Scientist: The target is a bacterial fimbrial protein, with this sequence: MPENPASYRVVRTKSYLFNKAVITVPQNCVINAGQTVTVDLGSLYHGDFTRAGQMPDNAQPKTFNVPIECNADVNSPAQLTLRVMGTSDPRYPEALASDNPDVAVVVTSEQDNILKPNVFSSSAPFTTDEAGKANVTLKAYPISTTGNSPELGVFTALALLRVDFA

The starting design is a 75-residue minibinder: QIEALLDKEKRSPKRYKTLKKMKKELIKLVKEEDGEEDEDEEEDLEKLPKKDSAPVIITGDSLSKEEYEEFKRKQ

In silico complex, binder last:
Amino acid sequence: MPENPASYRVVRTKSYLFNKAVITVPQNCVINAGQTVTVDLGSLYHGDFTRAGQMPDNAQPKTFNVPIECNADVNSPAQLTLRVMGTSDPRYPEALASDNPDVAVVVTSEQDNILKPNVFSSSAPFTTDEAGKANVTLKAYPISTTGNSPELGVFTALALLRVDFA
Amino acid sequence: QIEALLDKEKRSPKRYKTLKKMKKELIKLVKEEDGEEDEDEEEDLEKLPKKDSAPVIITGDSLSKEEYEEFKRKQ
């Protein structure tokens, strides 16, 4: 019987031929030194959330860096991707939902390509150096989901960054 | 560490409940992608595999006009 879609998950290994033997070498990466990535979008006037699907007036994307260290073996330099997992906003699925229903959060590559949550092909490509290291620059910004002024106070979006072979 | 950041919302029970729901949904998405059965609730993002993954917390603060003007004055 066919298995559920999760049975076909991406394999994070790369195989090499060596003297007619197959050697499978796993790709193991540590993101942000094993620490949670935190991004502060700052203080925003709730009245600037005027256009549904758009960044609030007078806001700018916030840039953040994600250092990544992978095993430095036969895989290095490696061509990899960084993608986002998280709860998508119901109105703007390219964005992460926040606990405030009027606010969602978009994450992009440095080149402003949107990293849609849970979409494998929506990813930021990167290459590690010979030591297995990389620094990936991403951006994040809020969007209005409704065009209504959001409730006052802190809003929070949760996500997971994940590395895969390119 | 994540729980400490989320505890900023403790005095807003509605928001805290929403955040816990979002966290459970994220853990479920990750387990589904990894091909694991969702038998029991996992409430700790930091217990997810750290190999090739990292949690992200993105915050902002929605201010009234008066609060925003005060914020700008203190800049």

How does it sit?

Colleague: All the structures and outcomes here are computed predictions, and none has been confirmed by experiment. Binder residues 53 to 63 form a strand that pairs with target residues 37 to 46 on one side and 153 to 161 on the other. The binder's second helix lies across target D99, L158 and M85, and its third helix rests against target Y45.

Scientist: Taking that as the reference, what do L6A, A54S, D61E and K65R do together?

Colleague: Predicted binding is essentially unchanged, so the reference stays. Binder S54 and R65 add hydrogen bonds to the target's Q35 backbone and Y45, respectively, while E61 loses the aspartate's bond to the target's V154 backbone. Binder L6 had little contact to lose. The gains and losses may offset each other.

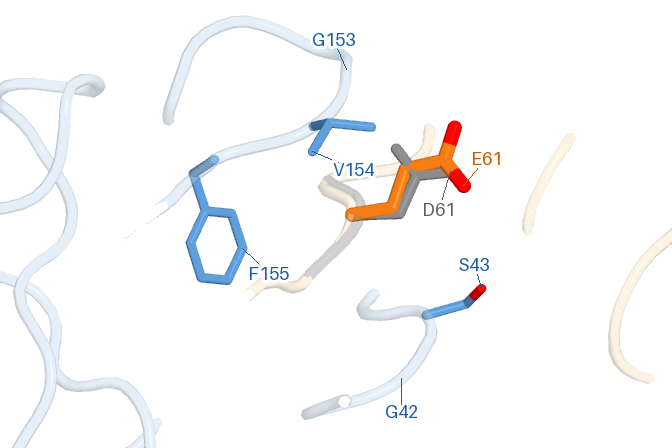
Binder D61E near target G153 and V154, with the old side chain gray, the new one orange and target residues blue. In every panel, a dashed line is a polar contact in that particular model; the description keeps to bonds found in a majority of the models.

Scientist: What about S53Q alone?

Colleague: This mutant is expected to be a stronger binder and becomes the reference. Glutamine keeps serine's contact with target L160 and hydrogen bond to target R162, and now also lies against that arginine. Nearby, binder K50 and K51 gain bonds to the target backbone. The longer side chain may help seat this end of the strand.

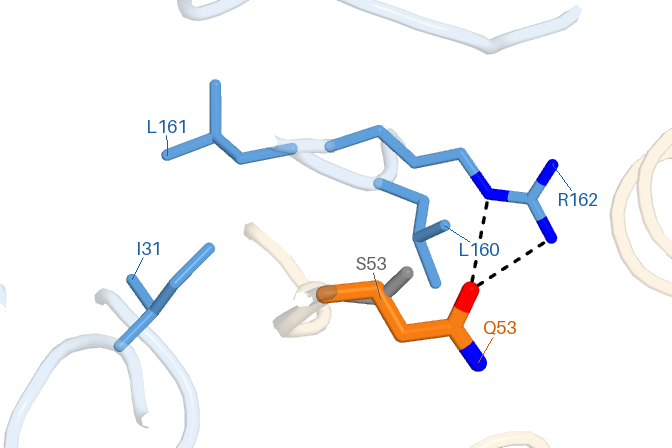
Binder S53Q beside target L160 and R162.

Scientist: And D52N on top of that?

Colleague: Predicted binding is about the same, and D52 stays. Asparagine preserves the hydrogen bonds to target C29 and V163. It adds one to the backbone of target Q27 as binder K51 loses its own. The negative charge appears dispensable here.

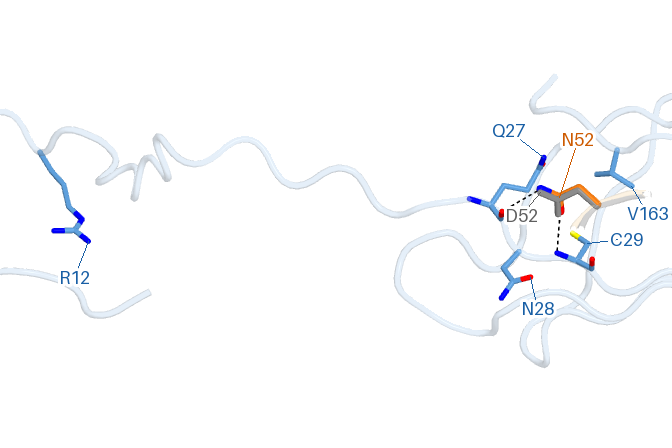
Binder D52N with target Q27, C29 and V163.

Scientist: How does a mutant with K10I, E33M, D52E and L63M fare?

Colleague: It is expected to be a weaker binder. Methionine at binder position 33 gives up salt bridges to target R83 and R162, and binder E52 loses the hydrogen bonds to target C29. Either loss could matter. Binder position 10 still has no stable contact, and 63 keeps its partners.

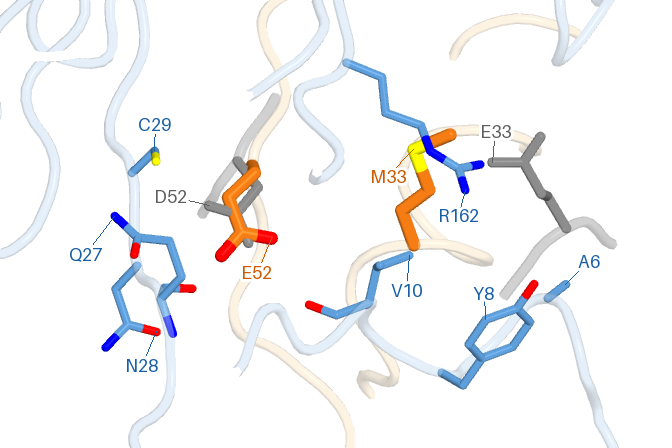
Binder D52E and E33M with target N28, C29 and R162.

Scientist: Suppose D52E comes with L6E, K50T and K65L instead.

Colleague: Predicted binding is reduced again. Binder E52 once more loses its bonds to target C29, suggesting that glutamate is too long for this spot. It cannot take sole blame, since binder T50 also lets go of target G34. Binder L65 still meets target Y45, and binder E6 finds no steady partner.

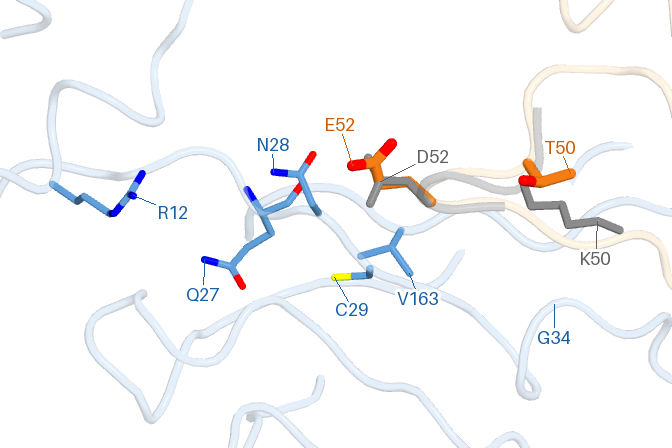
Binder D52E and K50T with target N28, C29 and G34.

Scientist: What happens with P55I, V56L, D61R and S62V?

Colleague: Predicted binding is improved, and these replacements join S53Q in the reference. Binder I55 adds contact with target L160, binder L56 reaches target F64, and binder R61 forms a salt bridge with target D40. Binder V62 trades a hydrogen bond for wider packing that includes target H46, P150 and F155. Fuller nonpolar contact and the new charge pair plausibly help, though their shares cannot be separated.

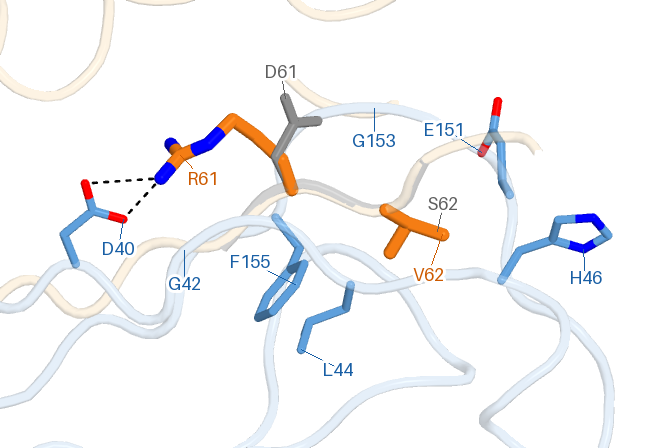
Binder S62V and D61R with target D40, H46 and F155.

Scientist: What does T18N do?

Colleague: It leaves predicted binding much as it was, so T18 remains. Asparagine still sits against target D99 and adds a hydrogen bond to its backbone. That bond may merely replace one made with water.

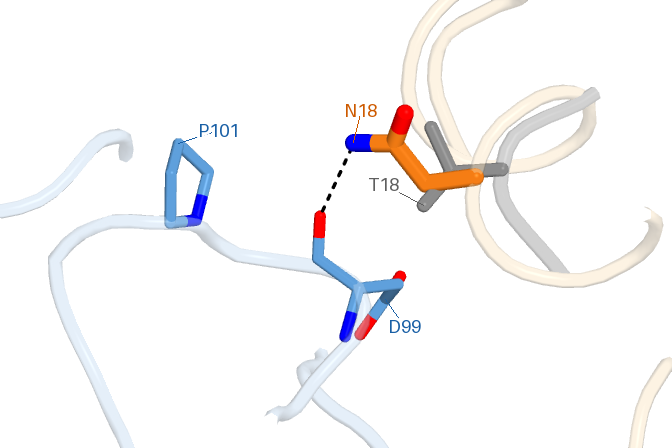
Binder T18N near target D99 and P101.

Scientist: And I55S?

Colleague: That mutant is expected to be a weaker binder. Serine keeps the backbone pairing with target V37 and the contact with target T36, but no longer reaches target L160. This suggests that isoleucine's nonpolar bulk contributes beyond the strand pairing.

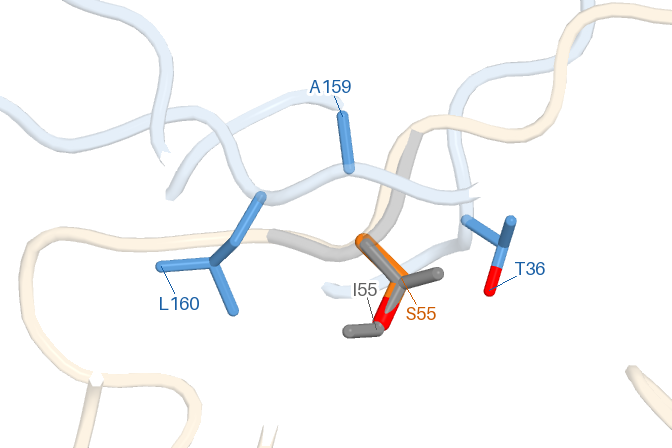
Binder I55S with target T36 and L160.

Scientist: How about R11P, in a binder loop?

Colleague: The replacement reduces predicted binding. Arginine forms a salt bridge with target D99, lies against target V154 and hydrogen-bonds to target T156. Proline, with neither the reach nor the charge, keeps none of these, which probably explains the drop.

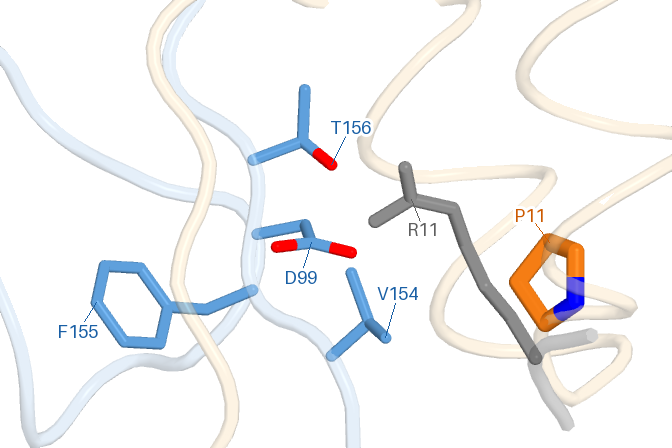
Binder R11P with target D99, V154 and T156.

Scientist: What comes of L29M?

Colleague: Predicted binding holds roughly level, and the reference keeps leucine. Methionine retains contact with target G86 but loses target N118, so the latter contact seems to matter little.

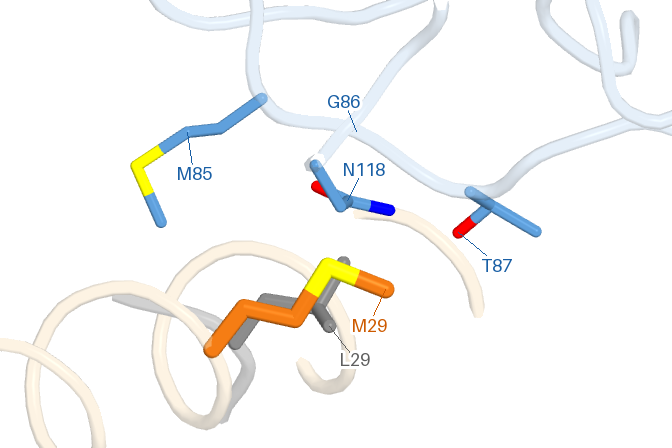
Binder L29M near target G86 and N118.

Scientist: And T59A, in the binder's strand?

Colleague: A weaker binder is expected. The backbone still pairs with target V39 and L41, but alanine has no hydroxyl to bond with target T156. That loss may be responsible, although binder L5 also comes away from target T36 and T38.

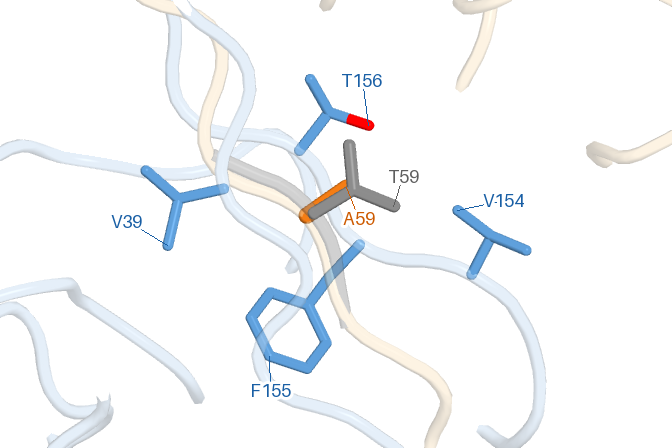
Binder T59A with target V39 and T156.

Scientist: What about combining L5E, R11Q, L56A and L63M?

Colleague: Predicted binding is greatly reduced. Binder E5 loses target T36 and T38, binder Q11 loses the arginine's contacts, and binder A56 is too short to reach target F64. Binder M63 keeps the same partners. Several losses probably add up, with none isolated here.

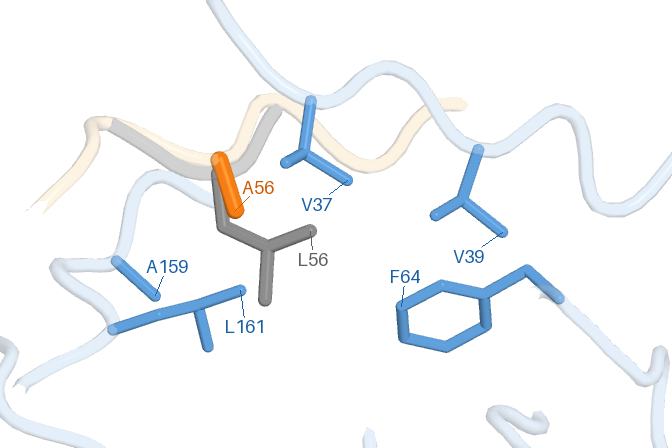
Binder L56A among target V37, F64, A159 and L161.

Scientist: How does V62K compare with the reference?

Colleague: It is expected to be a weaker binder. Lysine actually adds contact with target F49 and hydrogen bonds to the target backbone, but binder R15 loses its salt bridge to target D99 and its bond to target V154. Perhaps the new positive charge disturbs that arginine, or is costly to tuck among aromatic residues.

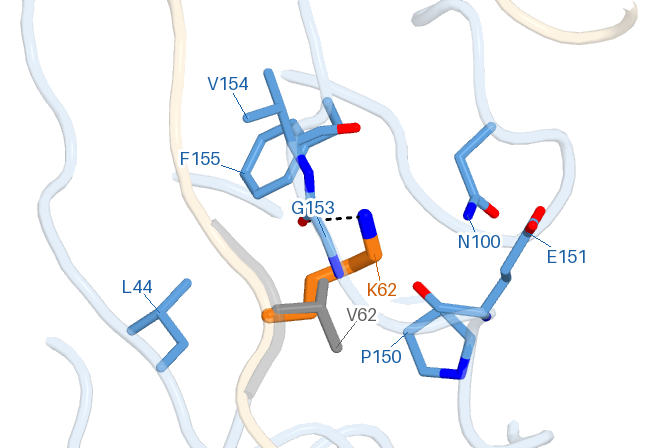
Binder V62K with target P150, E151, V154 and F155.

Scientist: And L26R, in the binder's second helix?

Colleague: Predicted binding falls sharply. Leucine rests on target L158 and A159, whereas arginine leaves them for target L160. A charged side chain probably suits this nonpolar patch poorly.

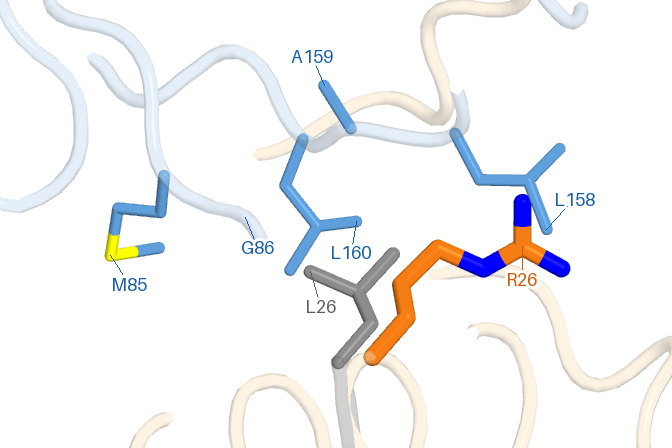
Binder L26R with target L158, A159 and L160.

Scientist: What do K10Y, E25R, K50R and I55L give?

Colleague: This mutant is expected to be a much weaker binder. Binder R25 loses the hydrogen bond to target T87, and binder R50 leaves target G34 to sit near target R162, where like charges may repel. Binder L55 keeps isoleucine's partners, and binder Y10 only grazes the target, as lysine does. No single cause is established.

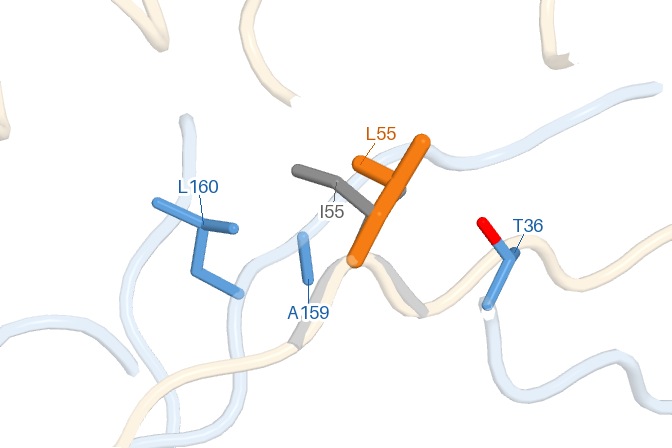
Binder I55L beside target T36 and L160.

Scientist: And L6F, E33F, D52K and I55P?

Colleague: There is a large reduction in predicted binding. Binder F33 loses the salt bridges to target R83 and R162, and binder K52 loses the one that aspartate makes with target R12 in this reference. Binder P55 gives up target L160, while binder F6 makes no lasting contact. Removing acidic partners from these arginines is plausibly part of the cost.

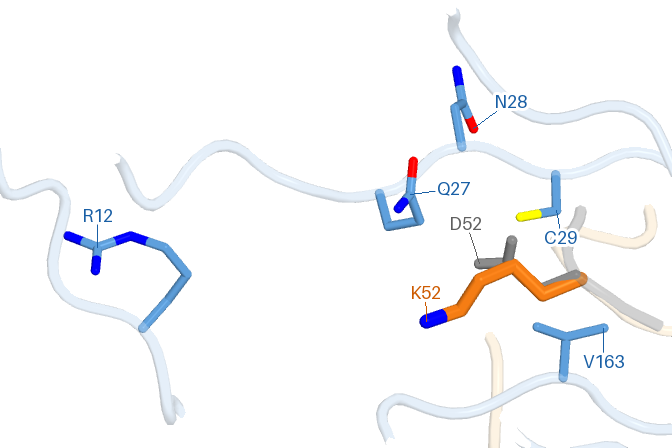
Binder D52K with target R12, C29 and V163.

Scientist: What does K65N do alone?

Colleague: A far weaker binder is expected. Asparagine still touches target Y45 and even adds a hydrogen bond to it, so the local contacts do not explain the result. Elsewhere, binder E33 loses its salt bridge to target R83, but the connection is unclear.

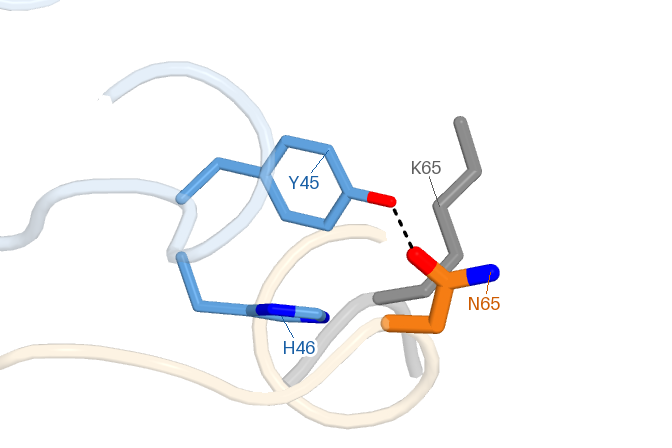
Binder K65N near target Y45 and H46.

Scientist: How about M22D, D34E, R61Y and V62T?

Colleague: Together they reduce predicted binding. Binder D22 only skims target S98, D99 and L158, where methionine sits closely. Binder E34 and Y61 lose the salt bridges to target R162 and D40, respectively. Binder T62 gains bonds to the target backbone but leaves target H46 and L152. Any of these could contribute.

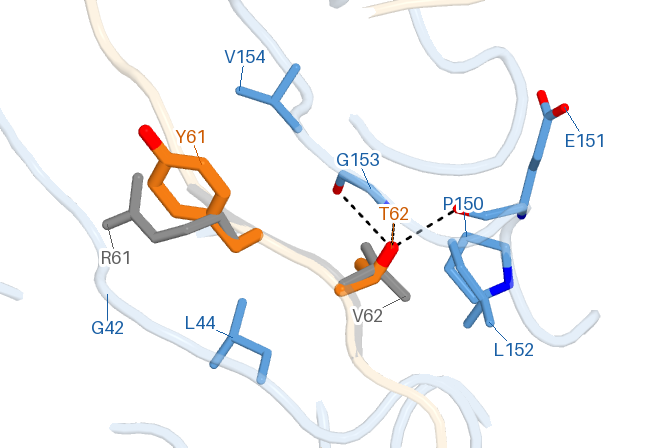
Binder V62T and R61Y with target P150, E151, G153 and V154.

Scientist: Which design is best overall?

Colleague: The reference carrying S53Q, P55I, V56L, D61R and S62V. It is expected to be a much stronger binder than the starting design, and its interface is predicted with confidence. Its sequence is: QIEALLDKEKRSPKRYKTLKKMKKELIKLVKEEDGEEDEDEEEDLEKLPKKDQAILIITGRVLSKEEYEEFKRKQ

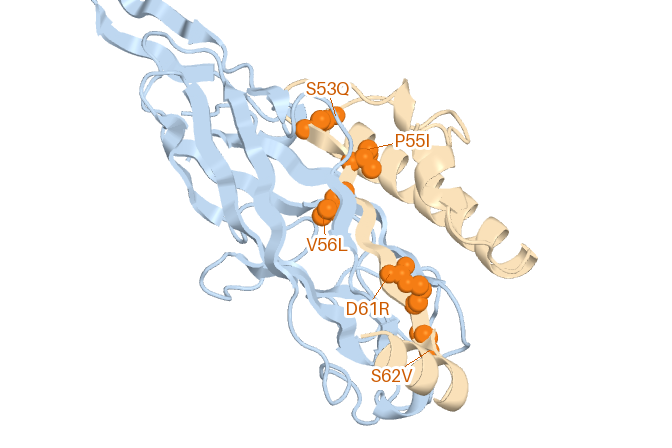
The whole final complex, with the target pale blue, the binder pale orange and side chains that differ from the start as orange spheres.

Scientist: So what does this target want from a binder?

Colleague: The predictions favor a strand paired along both edges, with substantial nonpolar side chains at binder positions 55 to 58 and valine at 62. Single replacements support binder Q53, I55, T59 and V62 over the alternatives tried alone, while L56 and R61 have support only from combinations. Outside the strand, the predictions favor binder R11 facing target D99, binder L26 on target L158 and A159, and lysine over asparagine at binder position 65. Aspartate or asparagine suits binder position 52, and, less certainly, acidic residues at 33 and 34 suit the target's arginines.

They argue against trimming the binder strand's side chains, putting positive charge at its positions 26 or 62, and assuming that an extra hydrogen bond makes a better design.